The starting design was a 120-residue nanobody, modelled with its CDR2 lying along a β-strand of the ApaG protein from Vibrio atlanticus and its CDR3 reaching across the neighbouring surface.

Target sequence: MDISTPCIKCQVHSKYIEEQSEPSKNRYVFAYIITIKNLSKTTVQLMSRSWLITDSNGKQLTIEGDGVVGQQPVIEANDEYTYTSGTVIETPVGVMQGHYVMTDHKGIDFITEVDPFRLAIPNILN

Starting nanobody: EVQLVESGGGLVQPGRSLTLSCAASGFTISGEVMGWYRQAPGKQRELVAAIFDDVTAYIDSVRGRFTISRDNAKNSIYLQMNSLRPEDTALYYCARLEGGPDFPLEADYWGQGTQVTVSS

Predicted starting complex, target first:
Amino acid sequence: MDISTPCIKCQVHSKYIEEQSEPSKNRYVFAYIITIKNLSKTTVQLMSRSWLITDSNGKQLTIEGDGVVGQQPVIEANDEYTYTSGTVIETPVGVMQGHYVMTDHKGIDFITEVDPFRLAIPNILN
Amino acid sequence: EVQLVESGGGLVQPGRSLTLSCAASGFTISGEVMGWYRQAPGKQRELVAAIFDDVTAYIDSVRGRFTISRDNAKNSIYLQMNSLRPEDTALYYCARLEGGPDFPLEADYWGQGTQVTVSS
Repeated sequence: MDISTPCIKCQVHSKYIEEQSEPSKNRYVFAYIITIKNLSKTTVQLMSRSWLITDSNGKQLTIEGDGVVGQQPVIEANDEYTYTSGTVIETPVGVMQGHYVMTDHKGIDFITEVDPFRLAIPNILN
Repeated sequence: EVQLVESGGGLVQPGRSLTLSCAASGFTISGEVMGWYRQAPGKQRELVAAIFDDVTAYIDSVRGRFTISRDNAKNSIYLQMNSLRPEDTALYYCARLEGGPDFPLEADYWGQGTQVTVSS
């Protein structure tokens, strides 16, 4: 492990937003709350995100853009940044995964992966 | 009155490029999610690409070949289509979508479409 490489951890919670959804039109809205923890001894900055969203029909959509929620947050050593955003899928279950492009304190870009997380309506069994 | 007017379609050989344009009127695109849909003969309409500010989304079959862009001064969006294939043959619609920063959402309005035909 390169000791100069930042250590970043992401925690994700997702929630179905029933009041914005319309299942009769195959519209399922989800919020996701992401906490990005900088476990490094130096400051990092989030520059961009890339998401892969896969619905239960196997349809895949890739979304890329600068920042998150209009921000490119600077995350100090041993600090964290939490944000909420949302997405829509055409099925009651899907999976979201991706990465952030970040810069370290020397201005060098690095990737932080976000493990796949489930988007699902409540009590989806069988 | 909201209007979306597509142009730039045509008949092209496989491997060639086309640029589609969509001029919007009755609203300002800079605050909206805009996109391109297509409908091939006998198929359901499908989202191809969407844009909101600097955020872009693409379906897998066009990623790397198609590029969506916008020009706020002209109140227009574009679709650059490279390396066209026969399966890209479809009626292409400009659309306004409901959405947020990591959309996609259903289109609630679209134009009449412009035909793209890719064949030898």

All structures and effects on binding described here were inferred by computation, and none was measured. Residues are numbered sequentially along each chain, without an antibody numbering scheme.

In CDR2, T56 and Y58 formed backbone-to-backbone hydrogen bonds with target E64 and T62, while V55 rested against target R49 and A57 against target L61 and I63. Binder D54 hydrogen-bonded to the backbone of target D66, bringing two negative charges close together, and framework R63 formed a salt bridge with target E64. In CDR3, the P101 backbone and the D102 carboxylate both engaged target R49, while P104 and L105 touched target L61 and V88, respectively. This design served as the first lead.

The CDR3 mutation P101->Q was predicted to impair binding. The proline backbone had hydrogen-bonded to target R49, whereas the mutant could not be placed reliably. Glutamine may have altered the shape of the loop, but there were no dependable contacts to support an explanation.

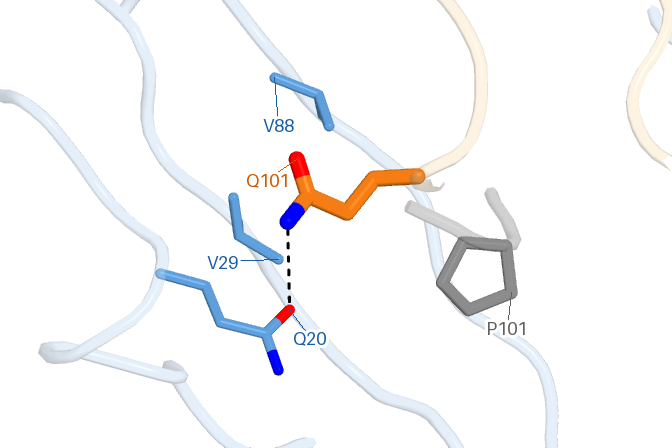
P101->Q near target Q20, V29 and V88, with the old binder laid onto the new pose; close-ups show the old side chain in gray, the new in orange and target residues in blue. Only one of the repeated predictions is pictured each time, with dashes for its possible hydrogen bonds; some don't hold up in repeat predictions, and the text doesn't count them.

V55->W, in CDR2, was disfavored by the calculation. Valine had lain against target R49, and with tryptophan no convincing binding mode emerged. The indole ring may have been too bulky for the space beside the arginine.

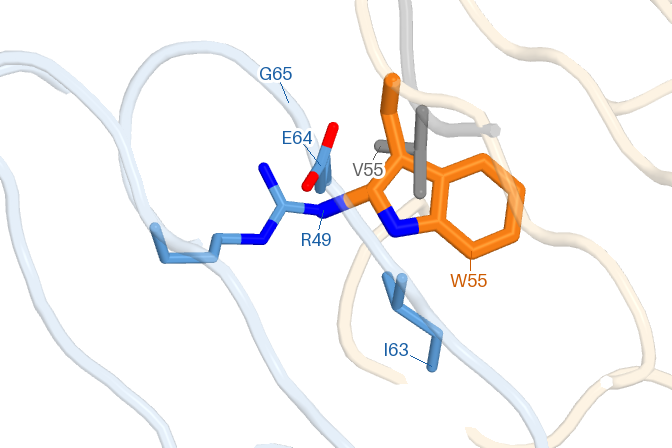
V55->W beside target R49, I63, E64 and G65.

With P101->M, predicted binding was reduced. As with glutamine, a pose containing the backbone hydrogen bond to target R49 gave way to an uncertain one, so the polarity of glutamine was unlikely to be the whole explanation for the earlier result.

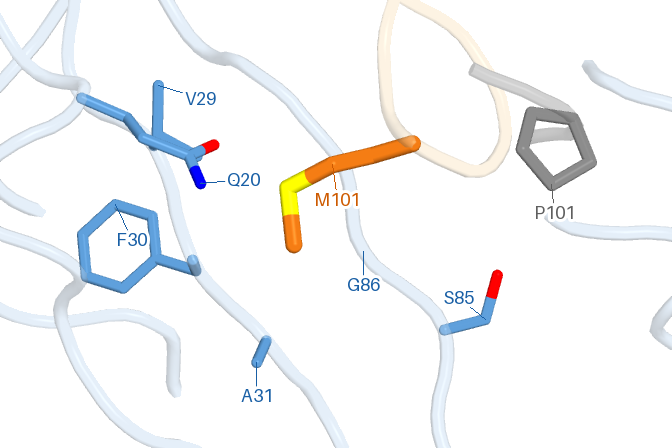
P101->M near target Q20, V29 and G86, with the old binder superimposed on the new pose.

The CDR3 mutation E98->D was predicted to be damaging. The glutamate had no persistent contact with the target, yet shortening it by one methylene group left the complex poorly defined. Direct contacts did not account for this.

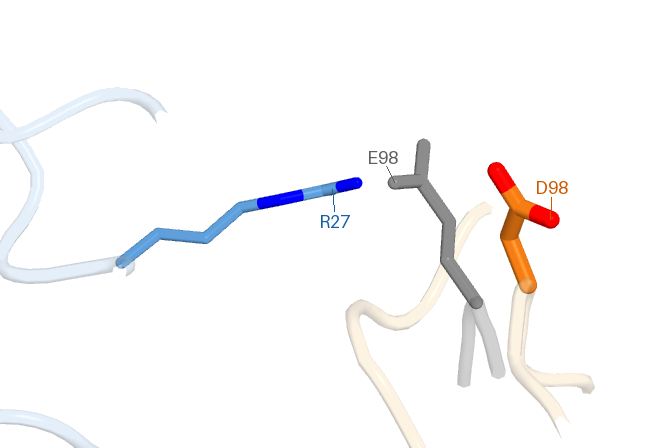
E98->D shown with target R27.

V55->S was predicted to improve binding greatly. Where valine had simply leaned on target R49, serine formed a hydrogen bond with it, suggesting that a small hydroxyl suited the charged guanidinium group better than a branched hydrocarbon. CDR3 contacts also shifted, as F103 settled against target G86 and T87 and P104 left target L61. This mutant became the current lead.

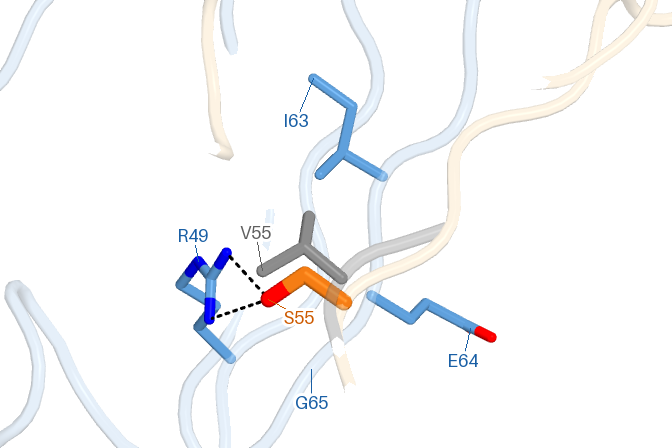
V55->S beside target R49, I63, E64 and G65.

The double mutant T56->Y/F103->H had reduced predicted binding relative to the current lead. Tyrosine kept the backbone bond to target E64 and added a further hydrogen bond and packing there. Histidine retained the contacts of phenylalanine with target G86 and T87 and bonded to the G86 backbone. These additions did not explain the decline, which could not be assigned to either mutation.

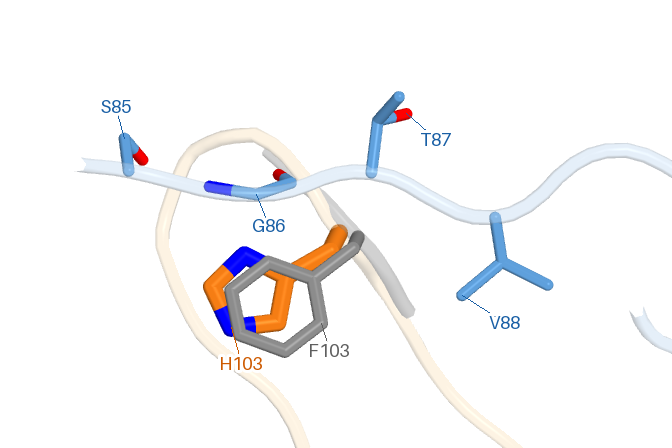
F103->H against target S85, G86, T87 and V88.

T56->M left predicted binding essentially unchanged and was not kept. Methionine made the same backbone hydrogen bond to target E64 as threonine. Because such pairing uses main-chain atoms, it could plausibly survive a quite different side chain.

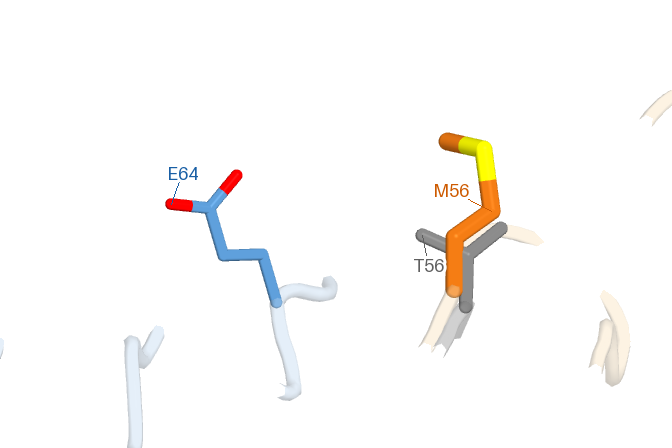
T56->M alongside target E64.

The calculation favored D54->T/P101->I, and both mutations entered the current lead. Threonine preserved the packing on target D66 and the hydrogen bond to its backbone while removing a negative charge, which probably relieved repulsion. Isoleucine, like the proline in the preceding lead, only grazed target R49 and I63. Nearby, binder F103 gained a backbone bond with target G86 and lost contact with T87. The contributions of the two mutations were not separated.

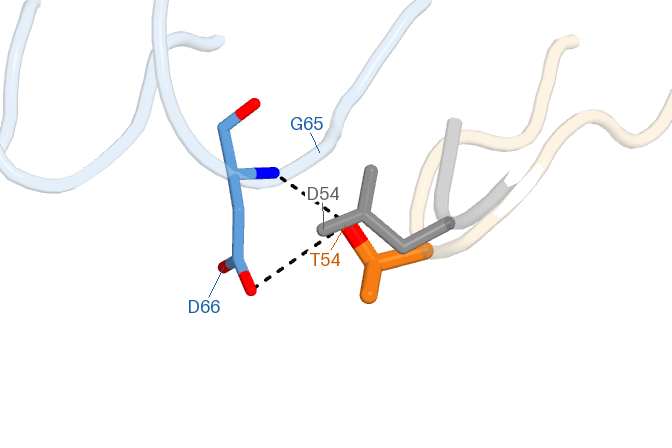
D54->T next to target G65 and D66.

F103->L/E106->G was predicted to be advantageous. Phenylalanine had contacted target Q20, V29 and G86; leucine gave up Q20 and the backbone bond to G86 but covered V29, G86, T87 and V88, a patch whose valines suit an aliphatic side chain. Glycine made no lasting contact, but its introduction removed a carboxylate from the vicinity of target E22. Better packing, less repulsion or both may have been responsible, and the pair was carried forward.

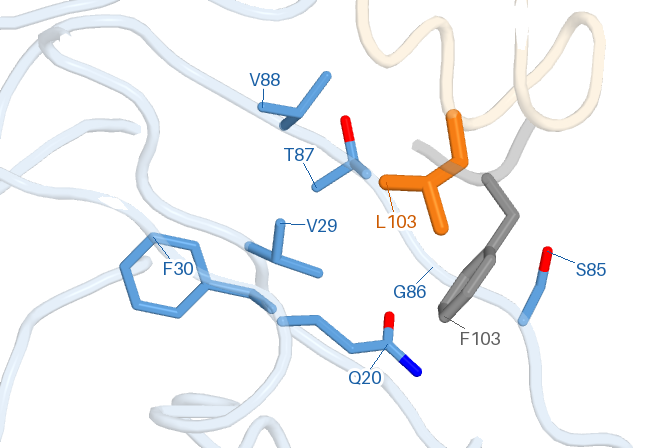
F103->L among target Q20, V29, G86, T87 and V88.

Predicted binding was sharply reduced by T54->F/Y58->I. Phenylalanine still touched target D66 but lacked the hydroxyl needed to bond to its backbone, while isoleucine maintained the main-chain pairing with target T62. The missing hydrogen bond was a plausible cause, although removal of the tyrosine ring may also have mattered.

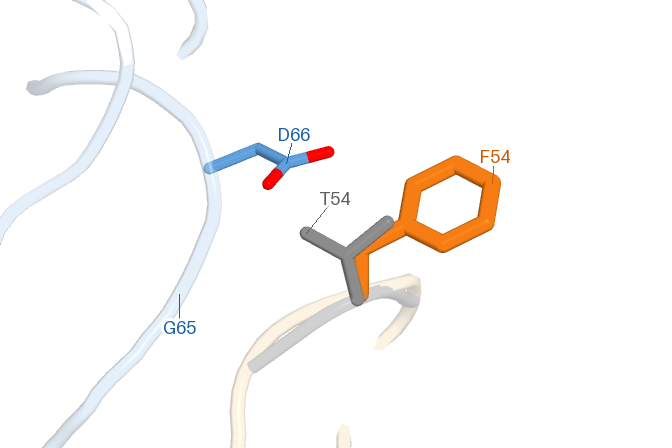
T54->F next to target G65 and D66.

I101->L was disfavored relative to the current lead. Leucine packed against target I63, which isoleucine had only brushed, but binder L103 lost its contacts with target V29 and V88, and binder P104 also left V88. Moving the side-chain branch appeared to gain a local contact at the expense of packing further along CDR3.

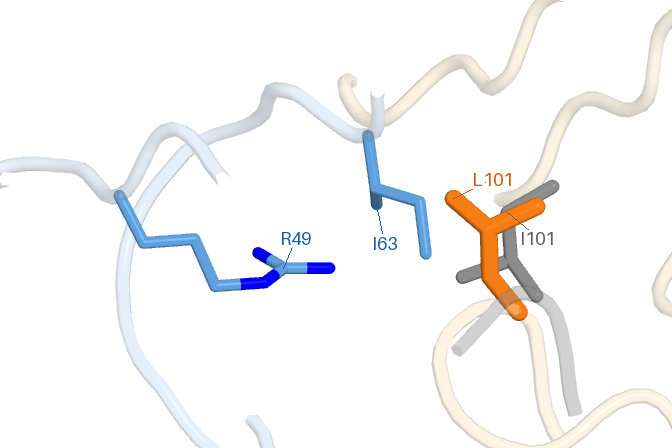
I101->L with target R49 and I63.

The single mutation T54->N was predicted to impair binding. Asparagine still lay against target D66 and hydrogen-bonded to it, but the bond that threonine had made to the backbone was gone. This suggested that the placement of the hydrogen bond mattered, and that being polar and uncharged was not sufficient.

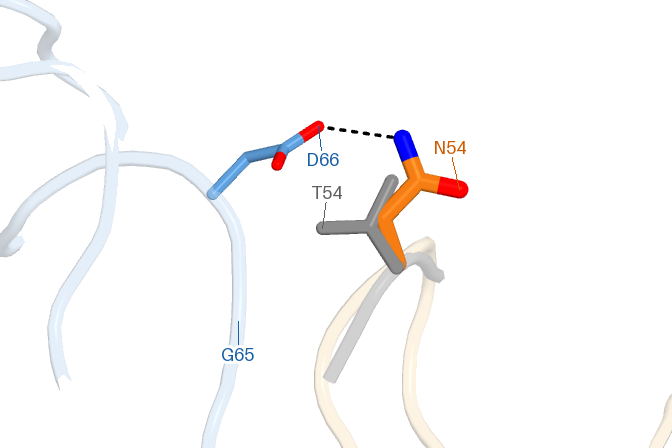
T54->N next to target G65 and D66.

S55->E was predicted to be severely damaging. Glutamate replaced the serine hydrogen bond with a salt bridge to target R49 and touched target G65. However, binder T54 lost its packing on target D66 and exchanged its bond to that backbone for another hydrogen bond to the same residue. The longer, charged side chain may have disturbed its neighbour, and it brought an acid close to target E64 and D66.

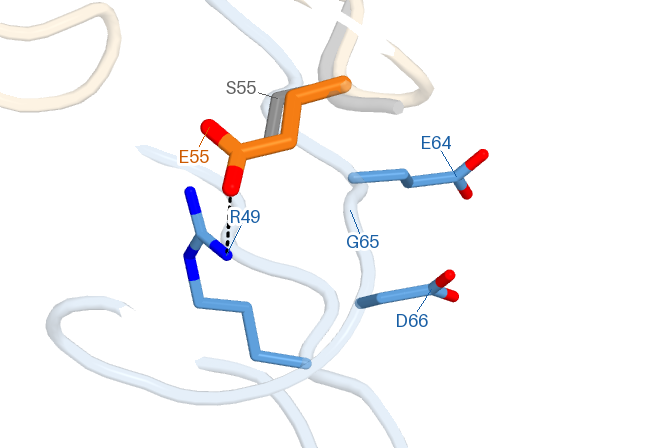
S55->E among target R49, E64, G65 and D66.

The calculation strongly disfavored A57->I/I59->W. Isoleucine extended the contact of alanine with target L61 to include I63, and tryptophan packed against target K59 and L61, where its predecessor had scarcely reached Q60 and L61. Meanwhile, the salt bridge between binder R63 and target E64 disappeared. The added bulk may have upset the seating of CDR2 along the strand, though neither mutation was examined alone.

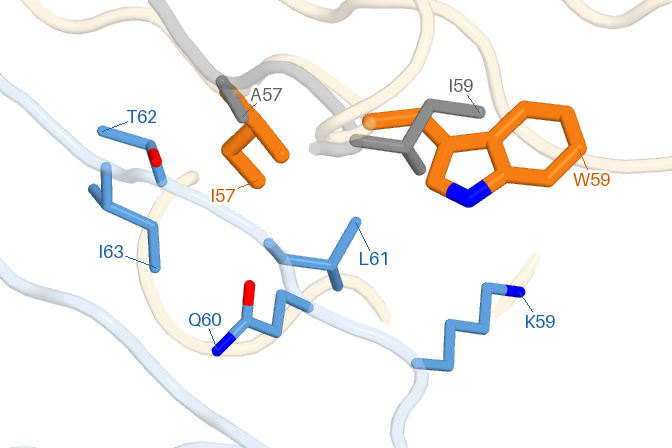
A57->I/I59->W along target residues K59 to I63.

With P104->M, predicted binding was improved, and the mutation joined the current lead. Proline had rested on target V88, whereas methionine only skimmed L61 and V88, so the contacts offered no clear reason. Releasing the backbone constraint of proline was one possibility.

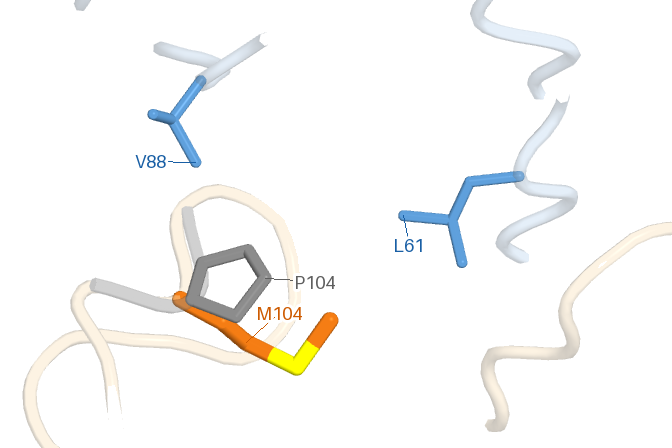
P104->M near target L61 and V88.

T54->S/T56->K was predicted to be tolerated, with no clear gain, and the current lead was retained. Serine reproduced the contacts of threonine with target D66, including the bond to its backbone, and lysine kept the main-chain pairing with target E64. Binder R63 traded its salt bridge to E64 for a hydrogen bond to target T62. The result was consistent with a small hydroxyl being sufficient at position 54.

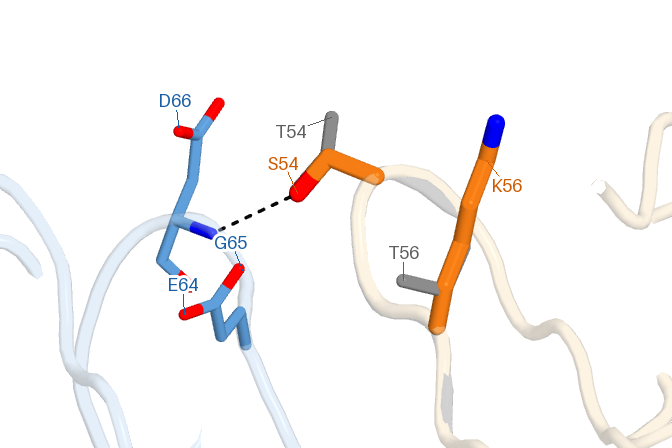
T54->S/T56->K along target E64, G65 and D66.

D102->F greatly reduced predicted binding. Aspartate had formed a salt bridge with target R49, while phenylalanine lay instead against target I17, Q20, V29, A31 and G86, and binder L103 lost its hold on V29 and G86. The new aromatic packing apparently could not compensate for losing the charge pair and displacing the leucine.

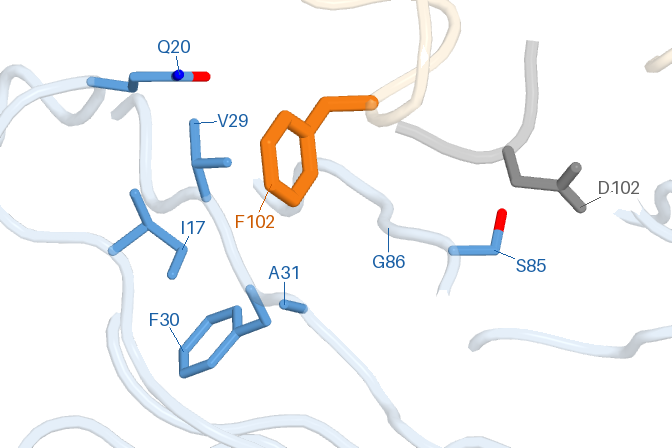
D102->F near target I17, Q20, V29, A31 and G86, with the old binder overlaid on the new pose.

M104->Y was predicted to impair binding markedly. Tyrosine made firmer contact with target L61 than methionine had, but binder L103 withdrew from target V29, the binder L105 backbone lost its bond to target R27, and framework D60 stopped packing against target Q60. Accommodating the large ring may have shifted the surrounding interface.

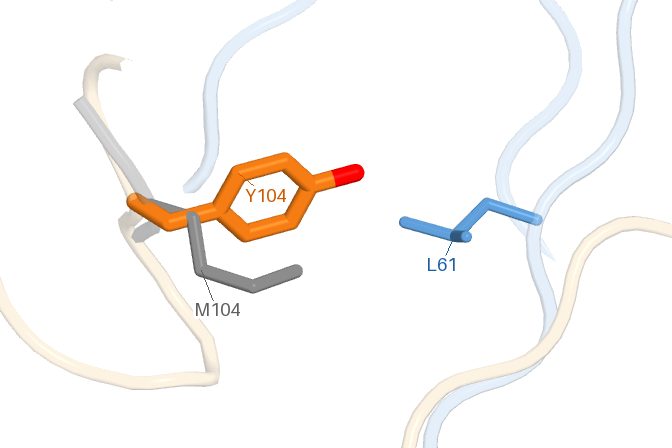
M104->Y beside target L61.

The best design overall carried D54->T/V55->S/P101->I/F103->L/P104->M/E106->G. Its interface was modelled with confidence, and its predicted binding was much improved over that of the starting nanobody.

Final nanobody: EVQLVESGGGLVQPGRSLTLSCAASGFTISGEVMGWYRQAPGKQRELVAAIFDTSTAYIDSVRGRFTISRDNAKNSIYLQMNSLRPEDTALYYCARLEGGIDLMLGADYWGQGTQVTVSS

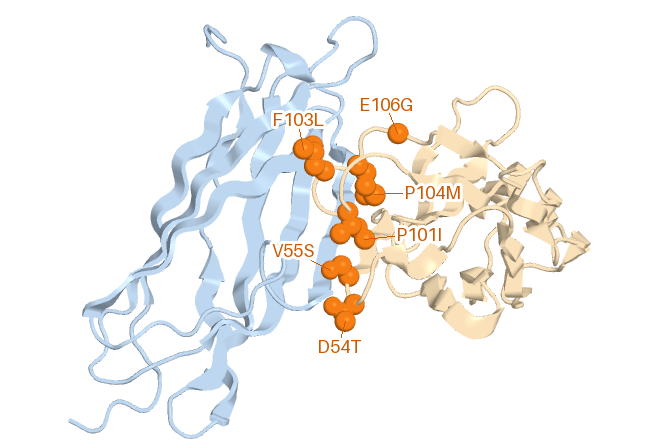
The final complex, with the target in pale blue, the binder in pale orange and side chains that differ from the start as orange spheres.

Taken together, the predictions favored a binder that paired its backbone with the target strand, through positions 56, 58 and 60 to target E64, T62 and Q60, supported by the salt bridge from binder R63 to E64. Position 56 allowed some variation, whereas small hydroxyl side chains were preferred beside it: threonine, or probably serine, at 54 for the backbone of target D66, and serine at 55 for target R49. In CDR3, the preferred arrangement placed aspartate at 102 against R49 and leucine at 103 on the target patch around V29 and V88, with the backbone of 105 bonded to target R27. Isoleucine was favored over leucine at 101, and methionine over proline or tyrosine at 104, although both touched the target only lightly.

The calculations argued against bulky replacements at binder positions 55 and 57/59 and against the aromatic residues tried at 102 and 104. They also suggested keeping acids away from target D66 and E22, although the removal of those charges, like the introduction of L103, was assessed only in double mutants. Extra local contacts were generally not rewarded when they cost the hydrogen bond to the target D66 backbone, the salt bridge to target R49 or the packing of binder L103.